Q: The target is an OmpR/PhoB-type domain-containing protein from Gammaproteobacteria.

Target sequence: MEFDQKSLVVKRDEQELILSPIGYKLLKILMERSPGVVSRQDVEREIWGDMLPDSDTLRSHMYNLRKVIDKPFDKSYLQTLPGIGYRLCDPDAAH

Starting nanobody, numbered sequentially along the chain: QVQLVESGGGLVQAGGSLRLSCGASGTNIHNKIMGWYRQASGKQRELVASILTSGTTNYADSVKGRFTISRDNAKNTVYLQMNSLKPEDTAVYYCKADRRFGGISFNYWGQGTQVTVSS

Here is the predicted structure of the unmutated complex.
């Protein structure tokens, strides 16, 4: 999966993926820190600053992101670590 | 915030040499695949040279033996030494930084620097 910051084009397996405006922000945060874990609080602060949303807002955006980037494919890159945060990682890549 | 800034472009006569530099800020290049691309007027952007984190290099056939990519991680800078320049090398030259882990790739581009080779 490739995300080009000049064109804002996201591709996976030669398919162009269309994300929501928040979806692009989430993907950028996760890819910049991949394969590291990003806490829920850090993601929320980077997107919404000091005006944090309710707890379901980020979860809903992550669900929609997963539906586009992972659900149509055989391998999942987006990982939820309950109580900790999120990670974008290729499960077959060595760290 | 990651920024890539190219410099060293200009006008040069055929057979001459130029050295391009790409300075990075907001990140370290040591964990990135660095590359130089070029786009001539009316043409698609093409890969010129790339250098892996390991130091392994790759070149387009049209520039092999004439161009050399190198990196200086301490200066956070990548270079393109261009020798024996030809009019067909005239293009805007772009620096690219690619952070890759397995099948996941995230990349940044510089603004470009013009290279013009006169006959």
């Amino acid at each position: 999966m490739e995300f080009d910051q000049k064109s804002l084009v996201v591709k996976r397996d030669e398919q162009e993926l269309i994300l929501s405006p928040i979806g692009y922000k989430l993907l950028k945060i996760l890819m910049e820190r991949s394969p590291g874990v990003v806490s829920r609080q850090d993601v929320e602060r980077e997107i919404w600053g000091d005006m944090l949303p309710d707890s379901d807002t980020l979860r809903s955006h992550m669900y929609n992101l997963r539906k586009v980037i992972d659900k149509p494919f055989d391998k999942s890159y987006l990982q939820t670590l309950p109580g900790i945060g999120y990670r974008l990682c290729d499960p077959d890549a060595a760290h | 915030q990651v920024q890539l800034v190219e410099s060293g472009g200009g006008l040069v006569q055929a057979g001459g040499s130029l050295r391009l530099s790409c300075g990075a800020s907001g990140t370290n290049i040591h964990n990135k695949i660095m590359g130089w691309y070029r786009q001539a007027s009316g043409k698609q952007r093409e890969l010129v040279a790339s250098i892996l984190t390991s130091g392994t290099t790759n070149y387009a056939d049209s520039v092999k033996g004439r161009f050399t990519i190198s990196r200086d991680n301490a200066k956070n800078t990548v270079y393109l030494q261009m020798n024996s320049l030809k009019p067909e090398d005239t293009a805007v030259y772009y620096c690219k930084a690619d952070r890759r882990f397995g099948g996941i790739s995230f990349n940044y581009w510089g603004q470009g620097t013009q290279v013009t080779v006169s006959s």

A: All structures and binding changes here are computed predictions, not measurements.

Q: The first step makes R99->K and I104->L in the binder's CDR3 loop. What happens?

A: The pair is predicted to boost binding and is carried forward. R99 hydrogen-bonds to the backbone of target S34, while K99 also reaches those of M31 and E32. L104 still lies against target Y77, L88 and C89, but exchanges M31 and D90 for M1. Leucine may suit this largely hydrophobic patch better, though neither mutation is tested alone.

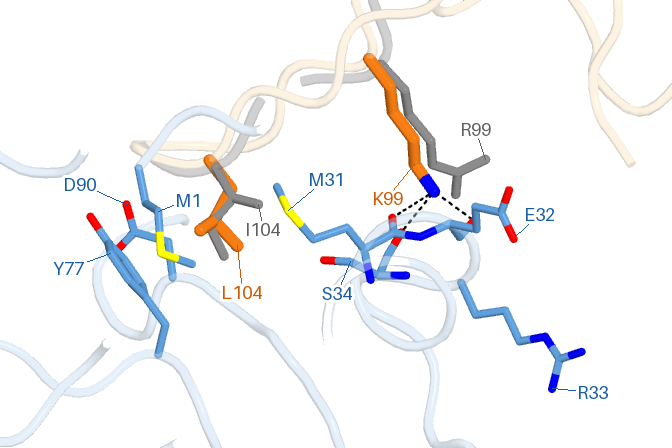
I104->L and R99->K near target M1, M31, E32, S34 and Y77, with old side chains gray, new ones orange and target residues blue. The close-ups each come from a single predicted structure, whose polar contacts are dashed; some don't hold up in repeat predictions, and the text doesn't count them.

Q: What about G103->S in the same loop?

A: The predicted effect is neutral, so glycine stays. Serine preserves the backbone hydrogen bonds to target M1 and D90 and adds a side-chain bond to D90. That bond may merely replace one to water.

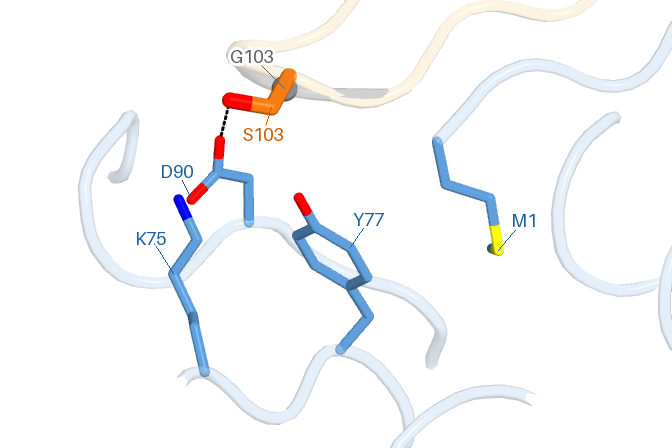
G103->S with target M1, Y77 and D90.

Q: How do F101->I and N107->Q, also in CDR3, fare together?

A: They outperform in silico, and both are kept. F101 rests on target P35, C89 and A93, whereas isoleucine only grazes that area. Q107 retains the backbone pairing with target F3 and Q5 but loses asparagine's hydrogen bond to E2 and its contact with D4. These sparser contacts do not explain the gain.

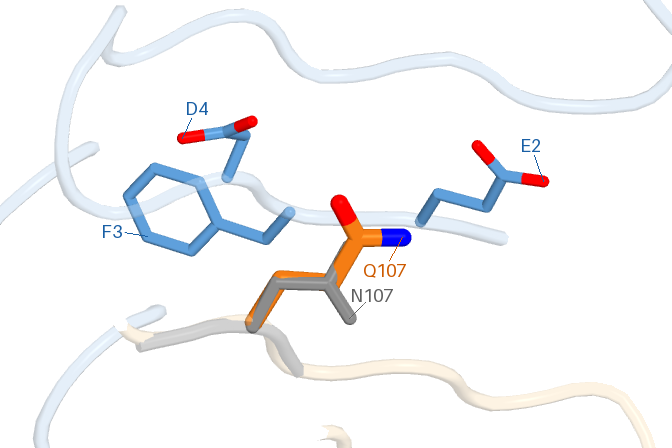
N107->Q with target E2, F3 and D4.

Q: And Y108->K, at the end of CDR3?

A: It is predicted to diminish binding, so tyrosine remains. The ring lies against target Q5; lysine keeps that contact and adds a hydrogen bond to Q5 and a salt bridge with E32. Perhaps an exposed ion pair on a flexible side chain is worth less than a rigid ring.

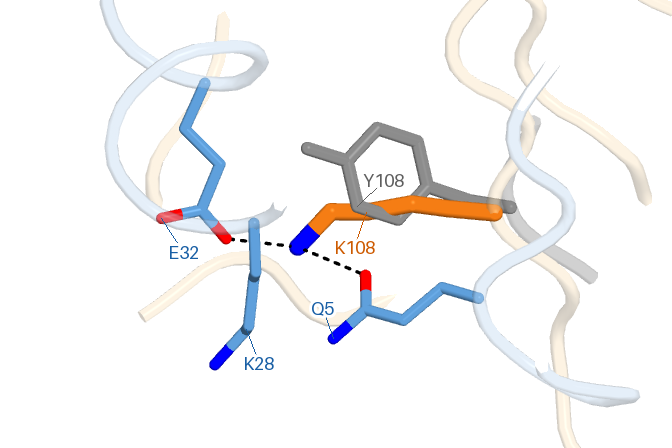
Y108->K with target Q5, K28 and E32.

Q: What does F106->I do in CDR3?

A: Its predicted effect is positive, and it joins the best design so far. Phenylalanine contacts target F3 and Q5 along with helix residues K28, M31 and E32. Isoleucine keeps Q5, K28 and M31, and binder Y108 now settles against E32. The smaller hydrophobic side chain may leave room for its neighbor.

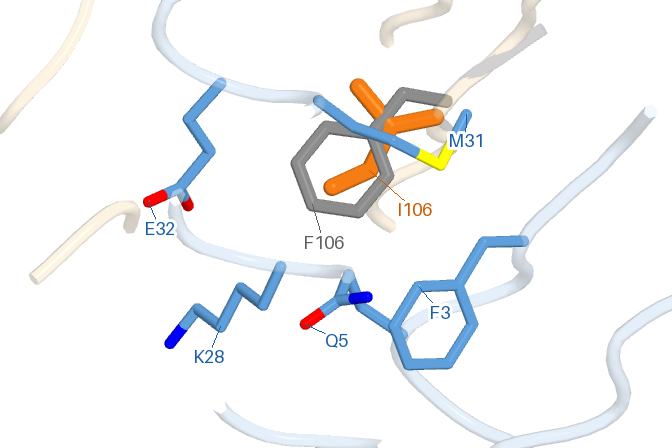
F106->I with target F3, Q5, K28, M31 and E32.

Q: Next come K99->V and I101->Y. How do they compare?

A: They underperform in silico and are dropped. Valine cannot make lysine's hydrogen bonds to the backbone of target M31, E32 and S34. Tyrosine goes beyond isoleucine's glancing contact, covering target P35, C89, D90 and A93 and bonding to the A93 backbone. Losing lysine's bonds may outweigh this, but the effects cannot be separated.

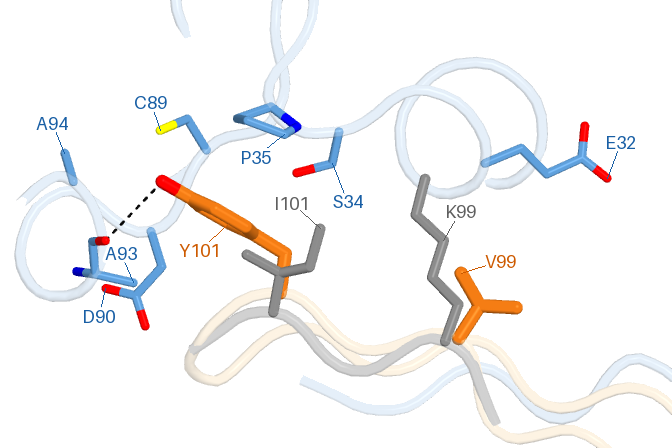
I101->Y and K99->V with target E32, S34, P35, C89, D90 and A93.

Q: What if H30->S in CDR1 accompanies K99->R?

A: Predicted binding is about unchanged, and neither is adopted. Binder position 30 has no lasting target contact either way. Arginine bonds to the backbone of target M31 and S34, missing only E32. Either long, positive side chain seems suited to the carbonyls at this helix end, hinting that leucine mattered more in the first step.

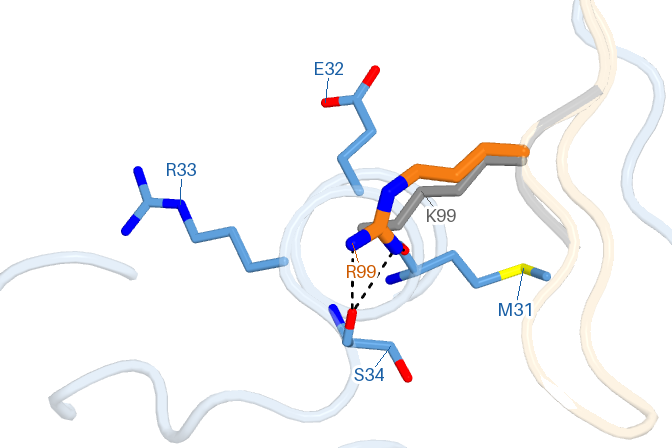
K99->R with target M31, E32 and S34.

Q: How about I101->L with L104->F?

A: The predicted effect is negative, so both are discarded. Like isoleucine, L101 only brushes target S34 and P35. F104 adds target M31 and D90 to leucine's contacts, but binder G103 loses its backbone hydrogen bond to D90. The larger ring may nudge the loop out of place.

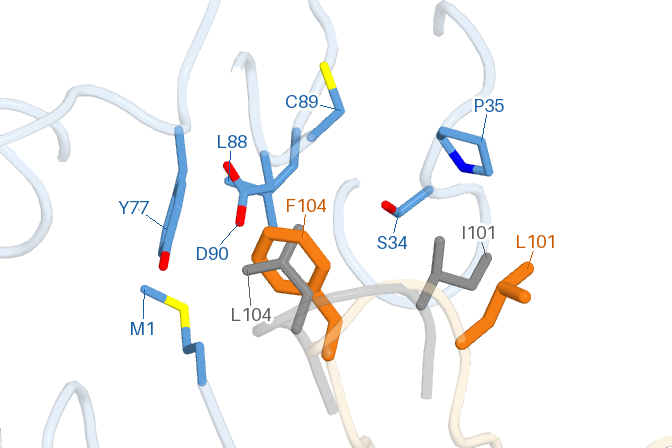
L104->F and I101->L with target M1, P35, Y77, L88, C89 and D90.

Q: What comes of S105->K, within CDR3?

A: It is predicted to diminish binding sharply, and serine stays. Both residues pair through their backbone with target M1 and F3 and lie against E2. Binder Q107 gains a hydrogen bond to E2, while I106 loses target K28. These shifts hardly explain so large a drop, though a long side chain may fit poorly beside the target's strand.

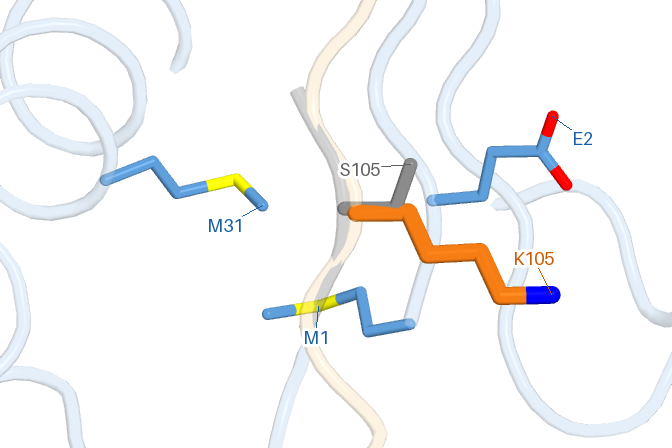
S105->K with target M1, E2 and M31.

Q: And the CDR3 mutations R100->I and G102->S?

A: They underperform badly in silico and are set aside. Arginine's faint contact with target E2 disappears. Serine presses on target D90, which glycine only skims, and binder G103 loses its bond to D90. The loop may need glycine's flexibility, or the positive charge near acidic E2, or both.

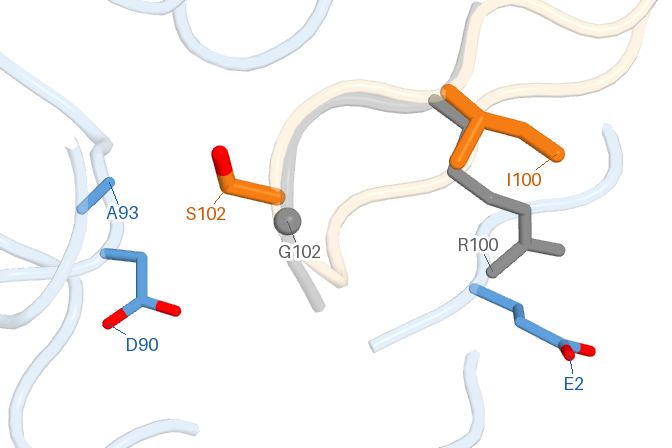
G102->S and R100->I with target E2, D90 and A93.

Q: Does T53->V in CDR2 change anything?

A: It performs about equally in silico, so threonine is retained. Neither residue makes steady contact with the target, which probably explains why trading a hydroxyl for a methyl matters little.

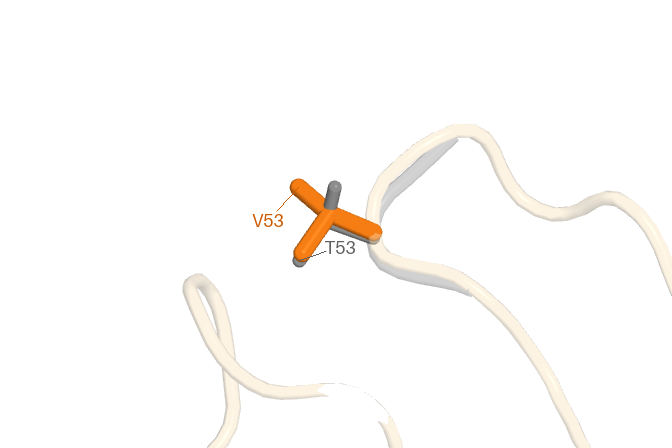
T53->V, with no target residue near enough to draw.

Q: What happens when R100->W is paired with L104->F?

A: The predicted effect is strongly negative, and neither is kept. Tryptophan, like arginine, scarcely reaches target E2. F104 adds target D90 to leucine's contacts, and again binder G103 loses its bond there. The drop exceeds that of the earlier F104 variant, suggesting that R100 matters despite its slight contact.

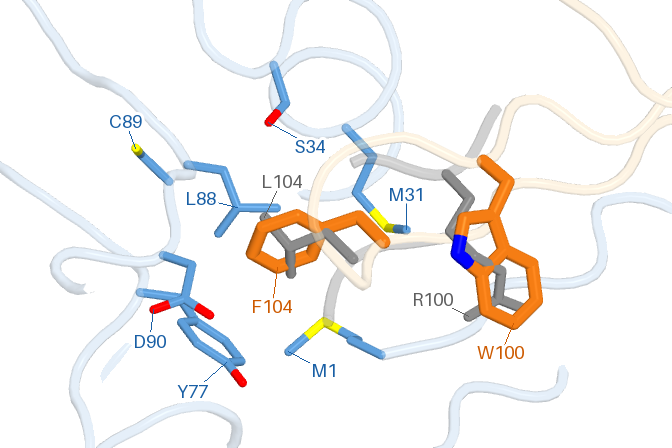
L104->F and R100->W with target M1, Y77, L88, C89 and D90.

Q: How does the design respond to S105->T and I106->F?

A: It underperforms by a wide margin in silico, so both are rejected. Threonine keeps serine's contacts with target M1, E2 and F3. Phenylalanine regains target F3 and E32, while binder Y108 loses its hydrogen bond to E32. Phenylalanine was already the less favored choice here, and threonine's extra methyl may add crowding.

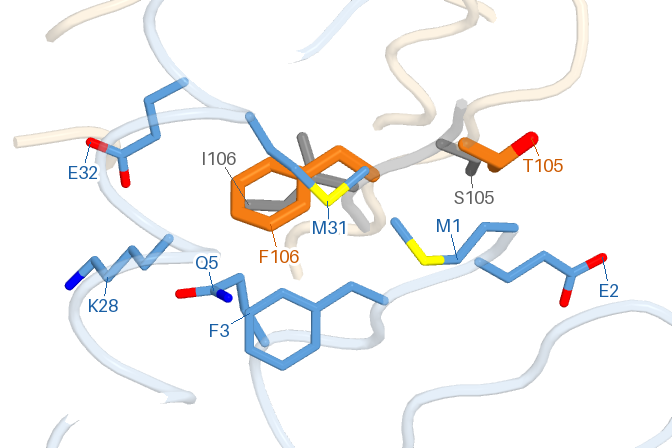
I106->F and S105->T with target M1, E2, F3, Q5, M31 and E32.

Q: What about I106->A?

A: This mutation is predicted to diminish binding greatly, so isoleucine stays. Alanine keeps only target M31, giving up Q5 and K28. Binder L104 picks up M31, but Y108 loses its bond to E32. A methyl group apparently underfills the space against the helix.

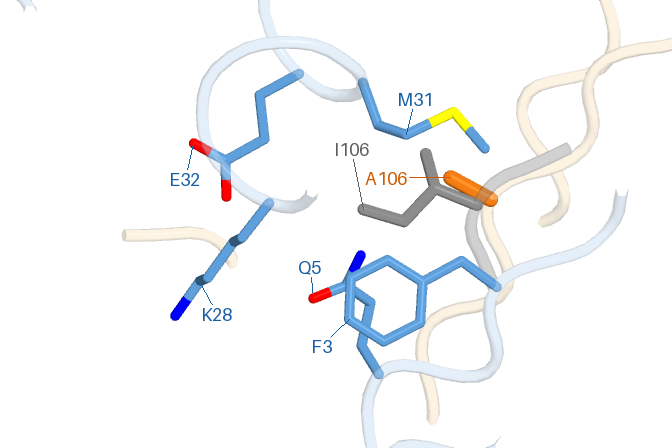
I106->A with target Q5, K28, M31 and E32.

Q: And G103->K together with L104->P?

A: The predicted effect is severely negative, and the pair is dropped. No reliable bound arrangement emerges, so there are no new contacts to compare. G103's bonds to target M1 and D90 and L104's hydrophobic contacts may both suffer, since lysine adds bulk and proline restricts the backbone.

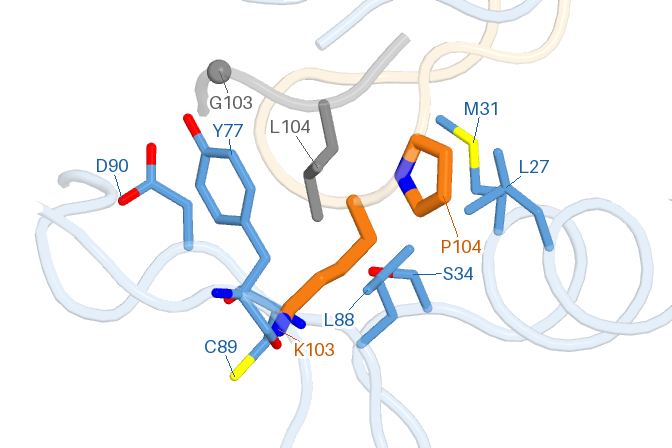
L104->P and G103->K, overlaid on the earlier design's pose, with target M31, Y77, L88, C89 and D90.

Q: What do S105->L and Y108->R do?

A: Together they are predicted to diminish binding steeply, and neither is carried forward. L105 keeps target M1 and E2 but loses the backbone bond to F3. R108 forms a salt bridge with target E32 in place of tyrosine's hydrogen bond and its packing against Q5 and E32. Binder K99 also loses its bonds to target M31 and E32, and I106 leaves Q5, suggesting that the loop shifts.

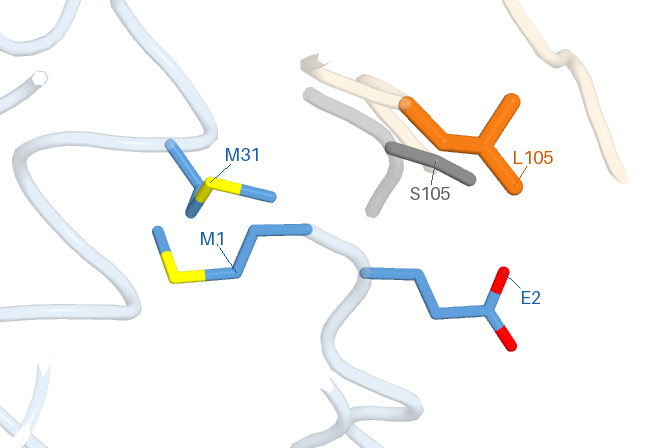
S105->L with target M1, E2 and M31.

Q: Which design is best overall?

A: The one from the fifth step, carrying R99->K, F101->I, I104->L, F106->I and N107->Q. It far outperforms the start in silico, with a confidently predicted interface.

Final sequence: QVQLVESGGGLVQAGGSLRLSCGASGTNIHNKIMGWYRQASGKQRELVASILTSGTTNYADSVKGRFTISRDNAKNTVYLQMNSLKPEDTAVYYCKADKRIGGLSIQYWGQGTQVTVSS

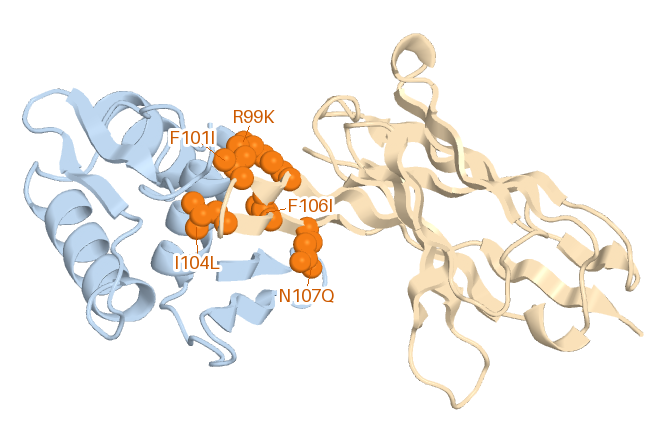
The whole final complex, with the target pale blue, the binder pale orange and side chains that differ from the start as orange spheres.

Q: What does this target want from a binder?

A: The predictions favor a CDR3 whose backbone, at binder positions 103, 105 and 107, pairs with target M1, F3 and Q5. They favor glycine or serine at 103 and serine at 105, with medium-sized hydrophobic side chains alongside: leucine at 104 against target M1, Y77, L88 and C89, and isoleucine at 106 against Q5, K28 and M31.

Around this core, they favor lysine or arginine at binder position 99 for the target's helix end, and tyrosine at 108 against target Q5 and E32. Framework W109 bonds to target D4 and rests on K6, but is never varied. Binder R100 and G102 seem worth keeping, and I101 and Q107 are favored as a pair, though none is tested alone.

The predictions disfavor larger residues at 105, alanine or phenylalanine at 106, and a positive charge at 108. Variants with phenylalanine or proline at 104 also fare worse, although always alongside another mutation. Extra contacts alone do not ensure better predicted binding, and preserving the loop's fit appears to count for more.